# Reading nanobody changes against APOBEC-3G

This site on APOBEC-3G, a DNA cytidine deaminase, posed a mixed chemical problem: nonpolar side chains, charges of both signs and exposed backbone all lay close together. A nanobody had to cover the greasy parts without stranding the polar ones. All structures and binding outcomes here were computed, and none was measured.

Target sequence: MAAREIVCYEVEHMHNGTWVPLHQHRGFILNKASNNPGFPEGRHGELCLLDLISFWKLDLAQCYRVTCFISWSPCFSCAEKVAEFLQENPHVNLRIFAARIYDYQQGYKKGLRRLDRAGASISVMKYSEFRHCWDTFVDHRGHPFQPWEGLDEHSQDLSGRLQAVLQGN

Starting nanobody: QVQLQESGGGLVQPGGSLRLSCAASGTISRNNFMGWYRQAPGKERELVASIDGLGKTKYAESVEGRFTISRDNVKNTLYLQMNSLKPEDTAMYYCRDLNRDSWGQGTQVTVSS

Predicted starting complex, target first:
Amino acid sequence: MAAREIVCYEVEHMHNGTWVPLHQHRGFILNKASNNPGFPEGRHGELCLLDLISFWKLDLAQCYRVTCFISWSPCFSCAEKVAEFLQENPHVNLRIFAARIYDYQQGYKKGLRRLDRAGASISVMKYSEFRHCWDTFVDHRGHPFQPWEGLDEHSQDLSGRLQAVLQGN
Amino acid sequence: QVQLQESGGGLVQPGGSLRLSCAASGTISRNNFMGWYRQAPGKERELVASIDGLGKTKYAESVEGRFTISRDNVKNTLYLQMNSLKPEDTAMYYCRDLNRDSWGQGTQVTVSS
Repeated sequence: MAAREIVCYEVEHMHNGTWVPLHQHRGFILNKASNNPGFPEGRHGELCLLDLISFWKLDLAQCYRVTCFISWSPCFSCAEKVAEFLQENPHVNLRIFAARIYDYQQGYKKGLRRLDRAGASISVMKYSEFRHCWDTFVDHRGHPFQPWEGLDEHSQDLSGRLQAVLQGN
Repeated sequence: QVQLQESGGGLVQPGGSLRLSCAASGTISRNNFMGWYRQAPGKERELVASIDGLGKTKYAESVEGRFTISRDNVKNTLYLQMNSLKPEDTAMYYCRDLNRDSWGQGTQVTVSS
């Protein structure tokens, strides 16, 4: 069974050159485990997000940016499906912030490059993204985000690794 | 991180033409949602033209019919062809990767007689 994964997401639409939040399309979604009806192999959170976007029936005459915050970067098969979705849905632009790089599967670099060429923004979460997720999606009861030791150094290292992958290394 | 650099601005008489270029470096991406913005003195930065990943273009009403946005995916370069320029088009022009929120440094266009 695939482990439960939470995808946090936000949607903005372009209005007069400015991204404007659509707060009714802000939230989180869980992946689907392999025991779910219709999903015998389960379904990763990023693909569940695509299903949700399709359900919203966004106005094809407008431009939208969907930002998602995920624990692991997309695997190869998910990256291919997300890229196909973006090619078929030009009104949707995607930003992906991942806390970690999923490098356990052969072909992960090719998948990430496929997403980048499809126009998706792929980044490693840094202090600002962790703080934003804390402020936005956690019931923090007014407590400020407290970063952990080594966050900046780790994020910089992962960011460098991601950039090398996207540049072909 | 994408770095954007504009060029092609300058001084031109009303009715003239200019072609702006925006070279992108860093992350290789051929299908980014890109736009040209402008900011005149004392005004807010406004979207002039945009081009999405499939090549669909949109224009501000003030420039429609006179400006053309285009892209060379091989050179990773965005263009703005500006024809029939008016004094009202005088502004600093910026290239933007709309998905990543990356901005260029700007190139000045001045239309005066």

Numbering runs sequentially along each chain, without an antibody scheme. Each variant was compared with the baseline, the best design up to that point.

## 1. D52Y

D52Y in CDR2 was predicted to strengthen binding greatly and became the baseline. The aspartate had no stable partner, whereas tyrosine lay against the target's C63, probably giving that strand useful nonpolar cover. Elsewhere, binder S29 reached target R117, and binder L54 left target P90.

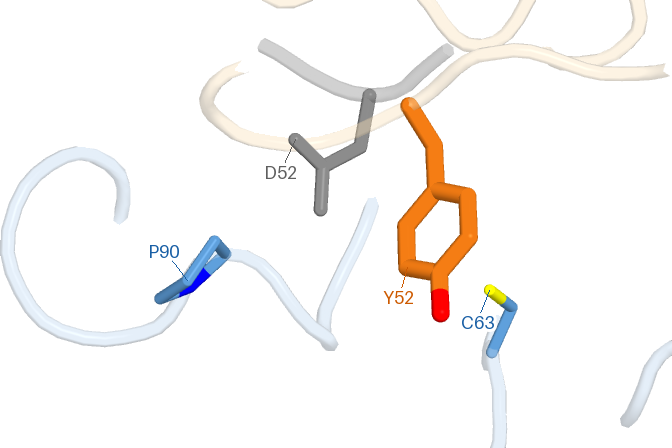
D52Y near target C63 and P90, with the old side chain gray, the new one orange and target residues blue. Throughout, dashed lines are the polar contacts of just the one model drawn; the text goes by what most predictions agree on, which may be fewer bonds.

## 2. D101W

D101W in CDR3 scored far below the baseline and was dropped. Aspartate had formed a salt bridge with target R65, which a bulky, neutral indole could not reproduce. The variant could not be placed reliably, so its contacts remained unknown.

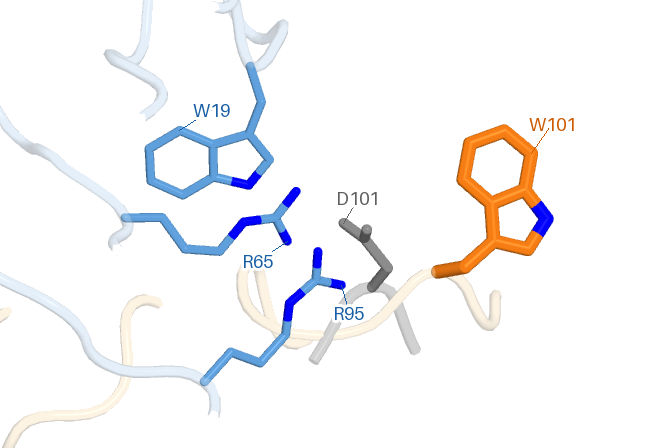
D101W laid onto the earlier design's pose, with target W19, R65 and R95.

## 3. L98E

The CDR3 change L98E was expected to hurt badly and was not kept. Leucine had rested on target M14, with its backbone hydrogen-bonded to target W19 and R65. Glutamate still bonded to both but lost the M14 contact, and binder Y37 lost its bond to target G17. A carboxylate was probably a poor fit for this greasy patch.

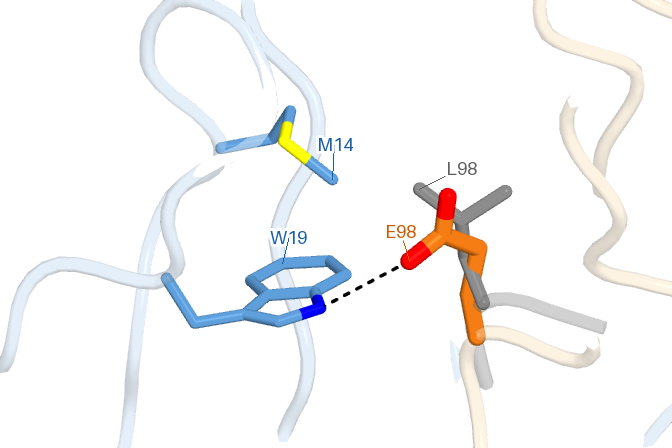
L98E beside target M14 and W19.

## 4. G53N

With G53N in CDR2, the design was inferior by the score, so glycine stayed. Asparagine pressed on target P90, which glycine had only grazed, but binder S29 lost target R117 and binder N99 lost its bond to target L94. The added bulk may have nudged the other loops out of place.

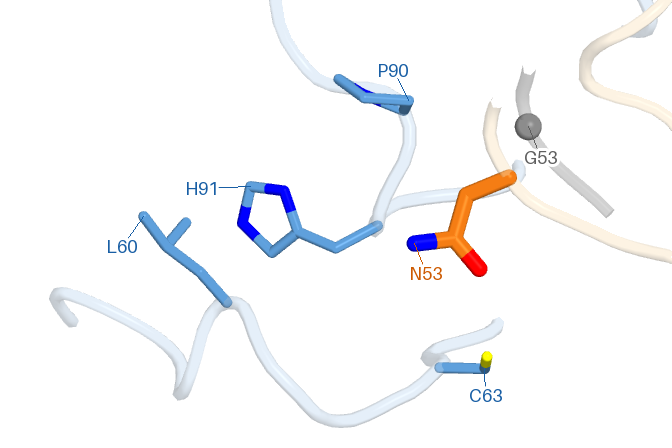
G53N with target L60, C63, P90 and H91.

## 5. L54G

L54G, also in CDR2, was expected to help and was carried forward. Leucine had no lasting contact, and glycine merely brushed target P90. CDR1 gained more: binder T27 bonded to target D116, the N31 backbone bonded to target N93, and F33 met target V92, although some contacts elsewhere were lost. Removing an idle side chain may have let the loops settle differently.

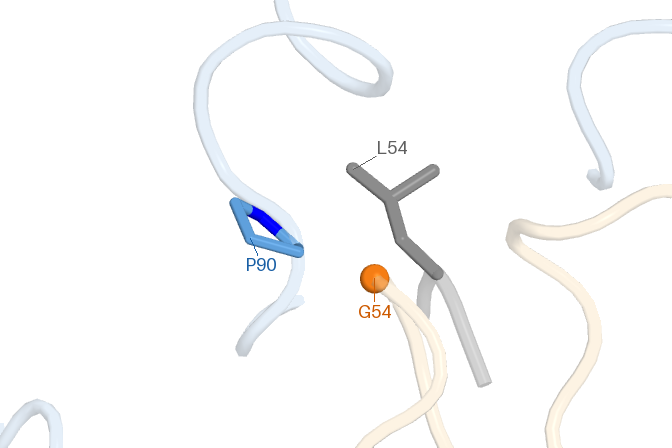
L54G next to target P90.

## 6. D101N

D101N was predicted to weaken binding and was discarded. In this baseline, the CDR3 aspartate paired with both R65 and R95 on the target's strands. Asparagine managed only a hydrogen bond to R65. Because the two side chains are nearly the same size, the result suggested that the charge itself mattered.

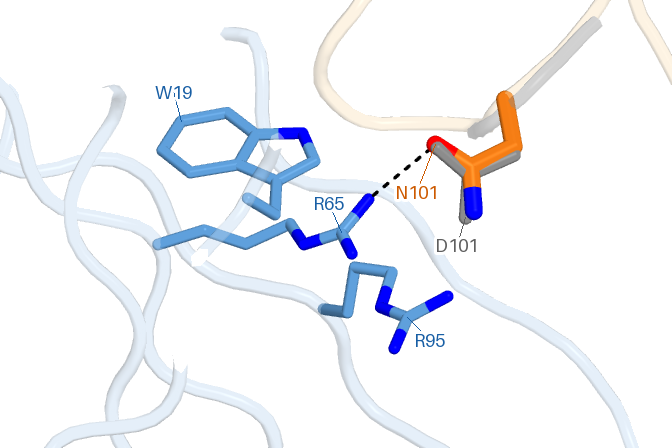
D101N with target W19, R65 and R95.

## 7. L98I

L98I scored about level with the baseline, and leucine was retained. Isoleucine stayed against target W19 but gave up target M14 and the backbone bond to R65. Binder F33 picked up M14, which may have compensated. This CDR3 position seemed to tolerate a new hydrophobic shape better than a charge.

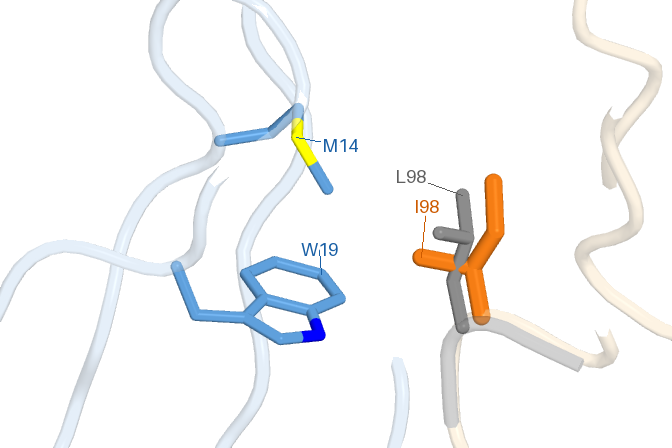
L98I beside target M14 and W19.

## 8. N32L, Y52P and R100Y

Together, N32L, Y52P and R100Y scored below the baseline, and none was adopted. In CDR1, leucine touched the target only lightly, as asparagine had. Proline lost the tyrosine's contacts with target M14 and C63, while Y100 in CDR3 kept target S121 but lost the salt bridge to D116. The binder also shifted position, and no single change could be blamed.

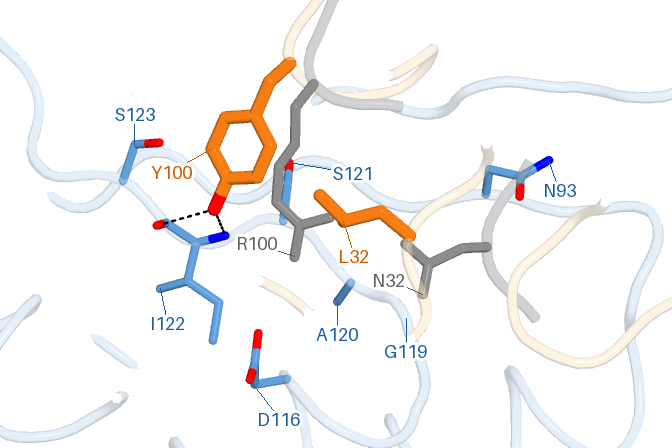
R100Y and N32L with target N93, D116, G119, A120, S121 and I122.

## 9. G53A

G53A was inferior by the score and was set aside. Alanine sat more firmly on target P90 than glycine had, while binder F33 lost target V92. Since even a methyl group carried a cost, CDR2 probably needed either the space or the backbone freedom of glycine.

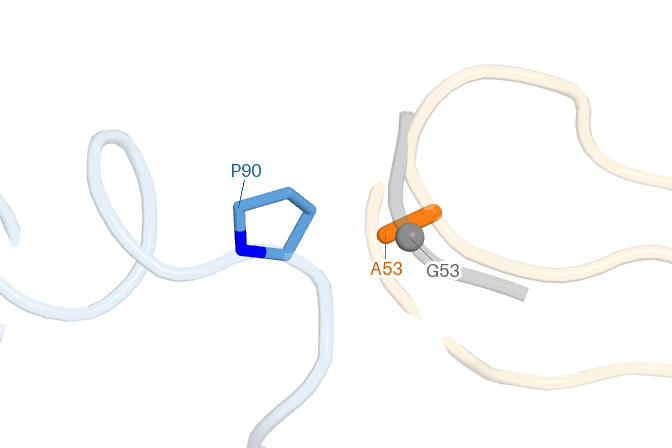
G53A next to target P90.

## 10. S29G, N31P and F33L

The CDR1 combination S29G, N31P and F33L was superior by the score and became the baseline. Serine had bonded to the backbone of target R117 and G119, whereas glycine used its own backbone to bond to target D116. Proline gave up the asparagine's bonds to target N93 and A118. Leucine still covered target W19 and C63 but no longer reached V92 or N93.

Nearby, the binder's G26 backbone bonded to target Q163, and I28 engaged target R113 and D116. The loop appeared to fit the target's helices better, though the credit could not be divided among the changes.

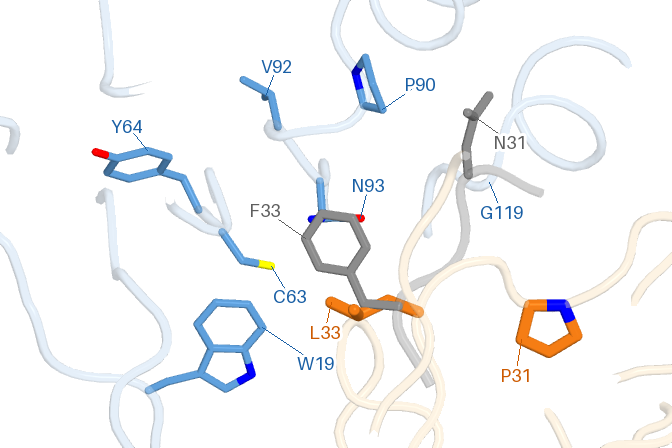
F33L and N31P with target W19, C63, P90, V92, N93 and G119.

## 11. Y52M, L98E and D101W

Combining Y52M, L98E and D101W was predicted to weaken binding sharply, leaving the baseline unchanged. The replaced residues had contacted target C63, M14 and the R65/R95 pair, respectively. No dependable pose emerged. L98E and D101W had each scored poorly alone, so this revealed little about methionine.

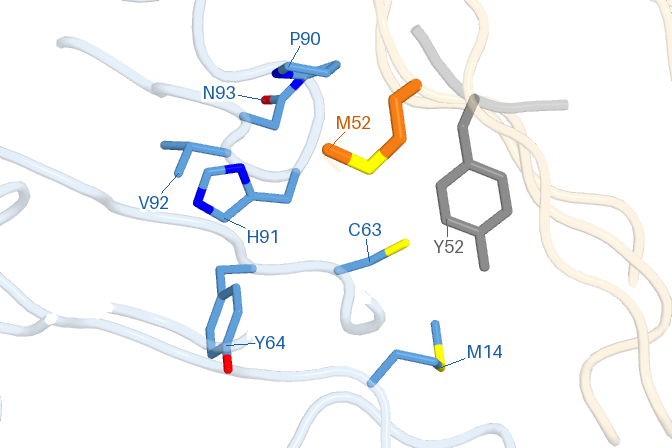
Y52M with target M14, C63, Y64, P90, V92 and N93.

## 12. Y52D, G53D and R100K

Y52D, G53D and R100K together fell far below the baseline in score and were rejected. Neither CDR2 aspartate found a steady partner, and the cover on target C63 disappeared. Lysine stayed on target S121 but lost arginine's salt bridge to D116 and its bond to the A120 backbone. Positive charge alone did not preserve those contacts, though the cost of each change was not isolated.

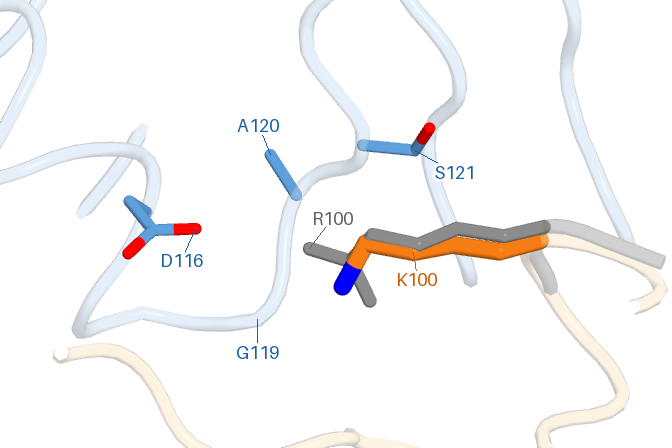
R100K with target D116, G119, A120 and S121.

## 13. N32R

N32R in CDR1 made no clear difference to predicted binding and was not adopted. Asparagine had bonded to the backbone of target A118. Arginine kept that bond and also reached L86, N89, V92, N93 and G119, while binder G26 lost target Q163. The richer contacts did not explain the flat result, though immobilizing a long, charged side chain may have offset them.

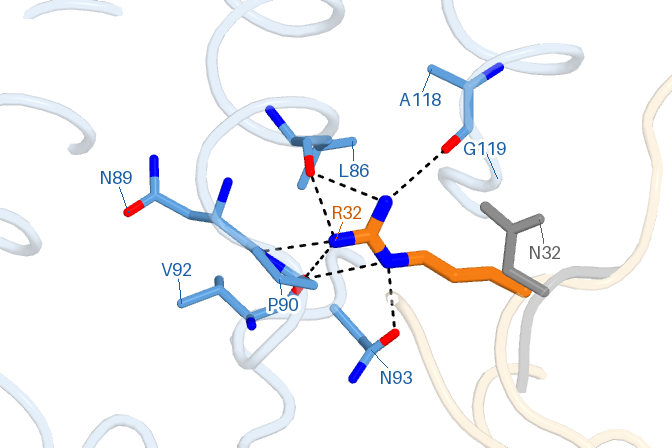
N32R with target L86, N89, V92, N93, A118 and G119.

## 14. G26I, G53S and L98I

G26I, G53S and L98I were jointly expected to hurt severely, and the baseline stood. I26 lost glycine's backbone bond to target Q163, S53 made no steady contact, and I98 traded target M14 for packing against W19. Binder I28 also came away from target R113, D116 and R117. L98I had been roughly neutral on an earlier baseline, so the glycine replacements were the likelier culprits.

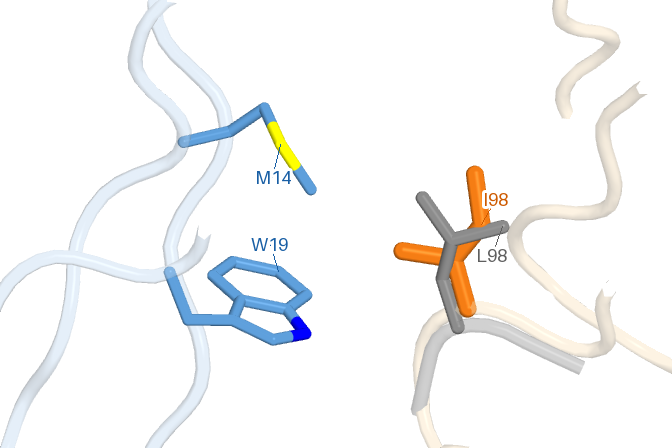
L98I beside target M14 and W19.

## 15. G26Y

On its own, G26Y in CDR1 scored below the baseline and was not kept. Tyrosine found no stable partner, the backbone bond to target Q163 vanished, and binder I28 again lost R113, D116 and R117. Glycine probably allowed the loop shape that held I28 against that helix.

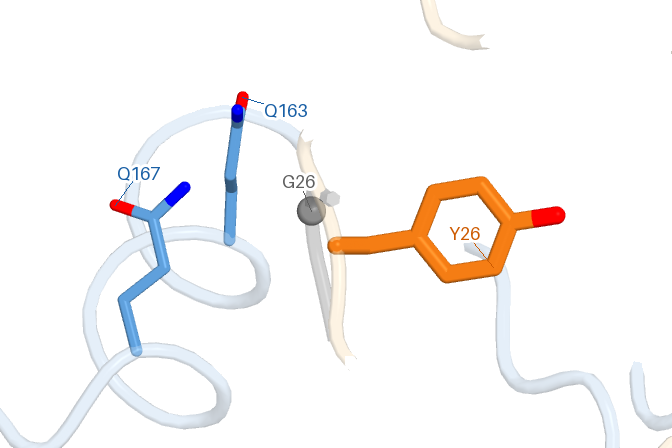
G26Y near target Q163 and Q167.

## What this target wants

The best design was variant 10, carrying S29G, N31P, F33L, D52Y and L54G. It scored far above the start, with a confidently predicted interface.

Final nanobody: QVQLQESGGGLVQPGGSLRLSCAASGTIGRPNLMGWYRQAPGKERELVASIYGGGKTKYAESVEGRFTISRDNVKNTLYLQMNSLKPEDTAMYYCRDLNRDSWGQGTQVTVSS

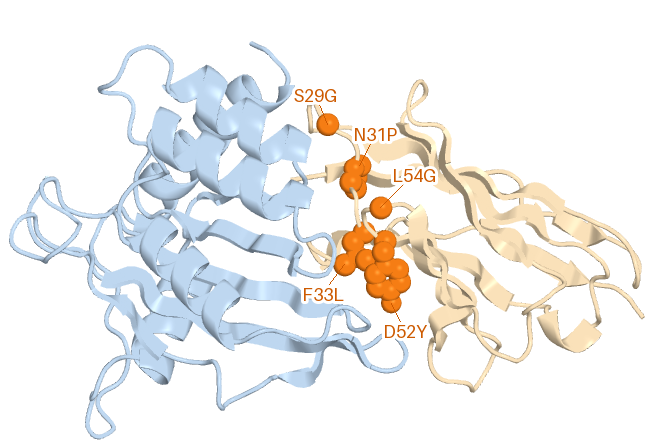
The final complex, with the target pale blue, the binder pale orange and side chains that differ from the start as orange spheres.

The predictions favored nonpolar cover on the target's strands: binder Y52 on C63, L33 on W19 and C63, and a hydrophobic residue at 98 near M14 and W19. In CDR3, they favored a carboxylate at 101 facing target R65 and R95, and, less certainly, arginine at 100 facing D116. Binder N99 bonded to the backbone of target L94 and G119, while framework Y37 and L47 rested on G17.

Against the helices, the preferred CDR1 placed I28 among target R113, R117, L166 and Q167, with the G26 and G29 backbones bonded to Q163 and D116. Glycine was also preferred at binder positions 53 and 54. The predictions argued against side chains at 26 or 53, a carboxylate at 52 or 98, and loss of the charge at 101. Extra contacts alone did not ensure better predicted binding.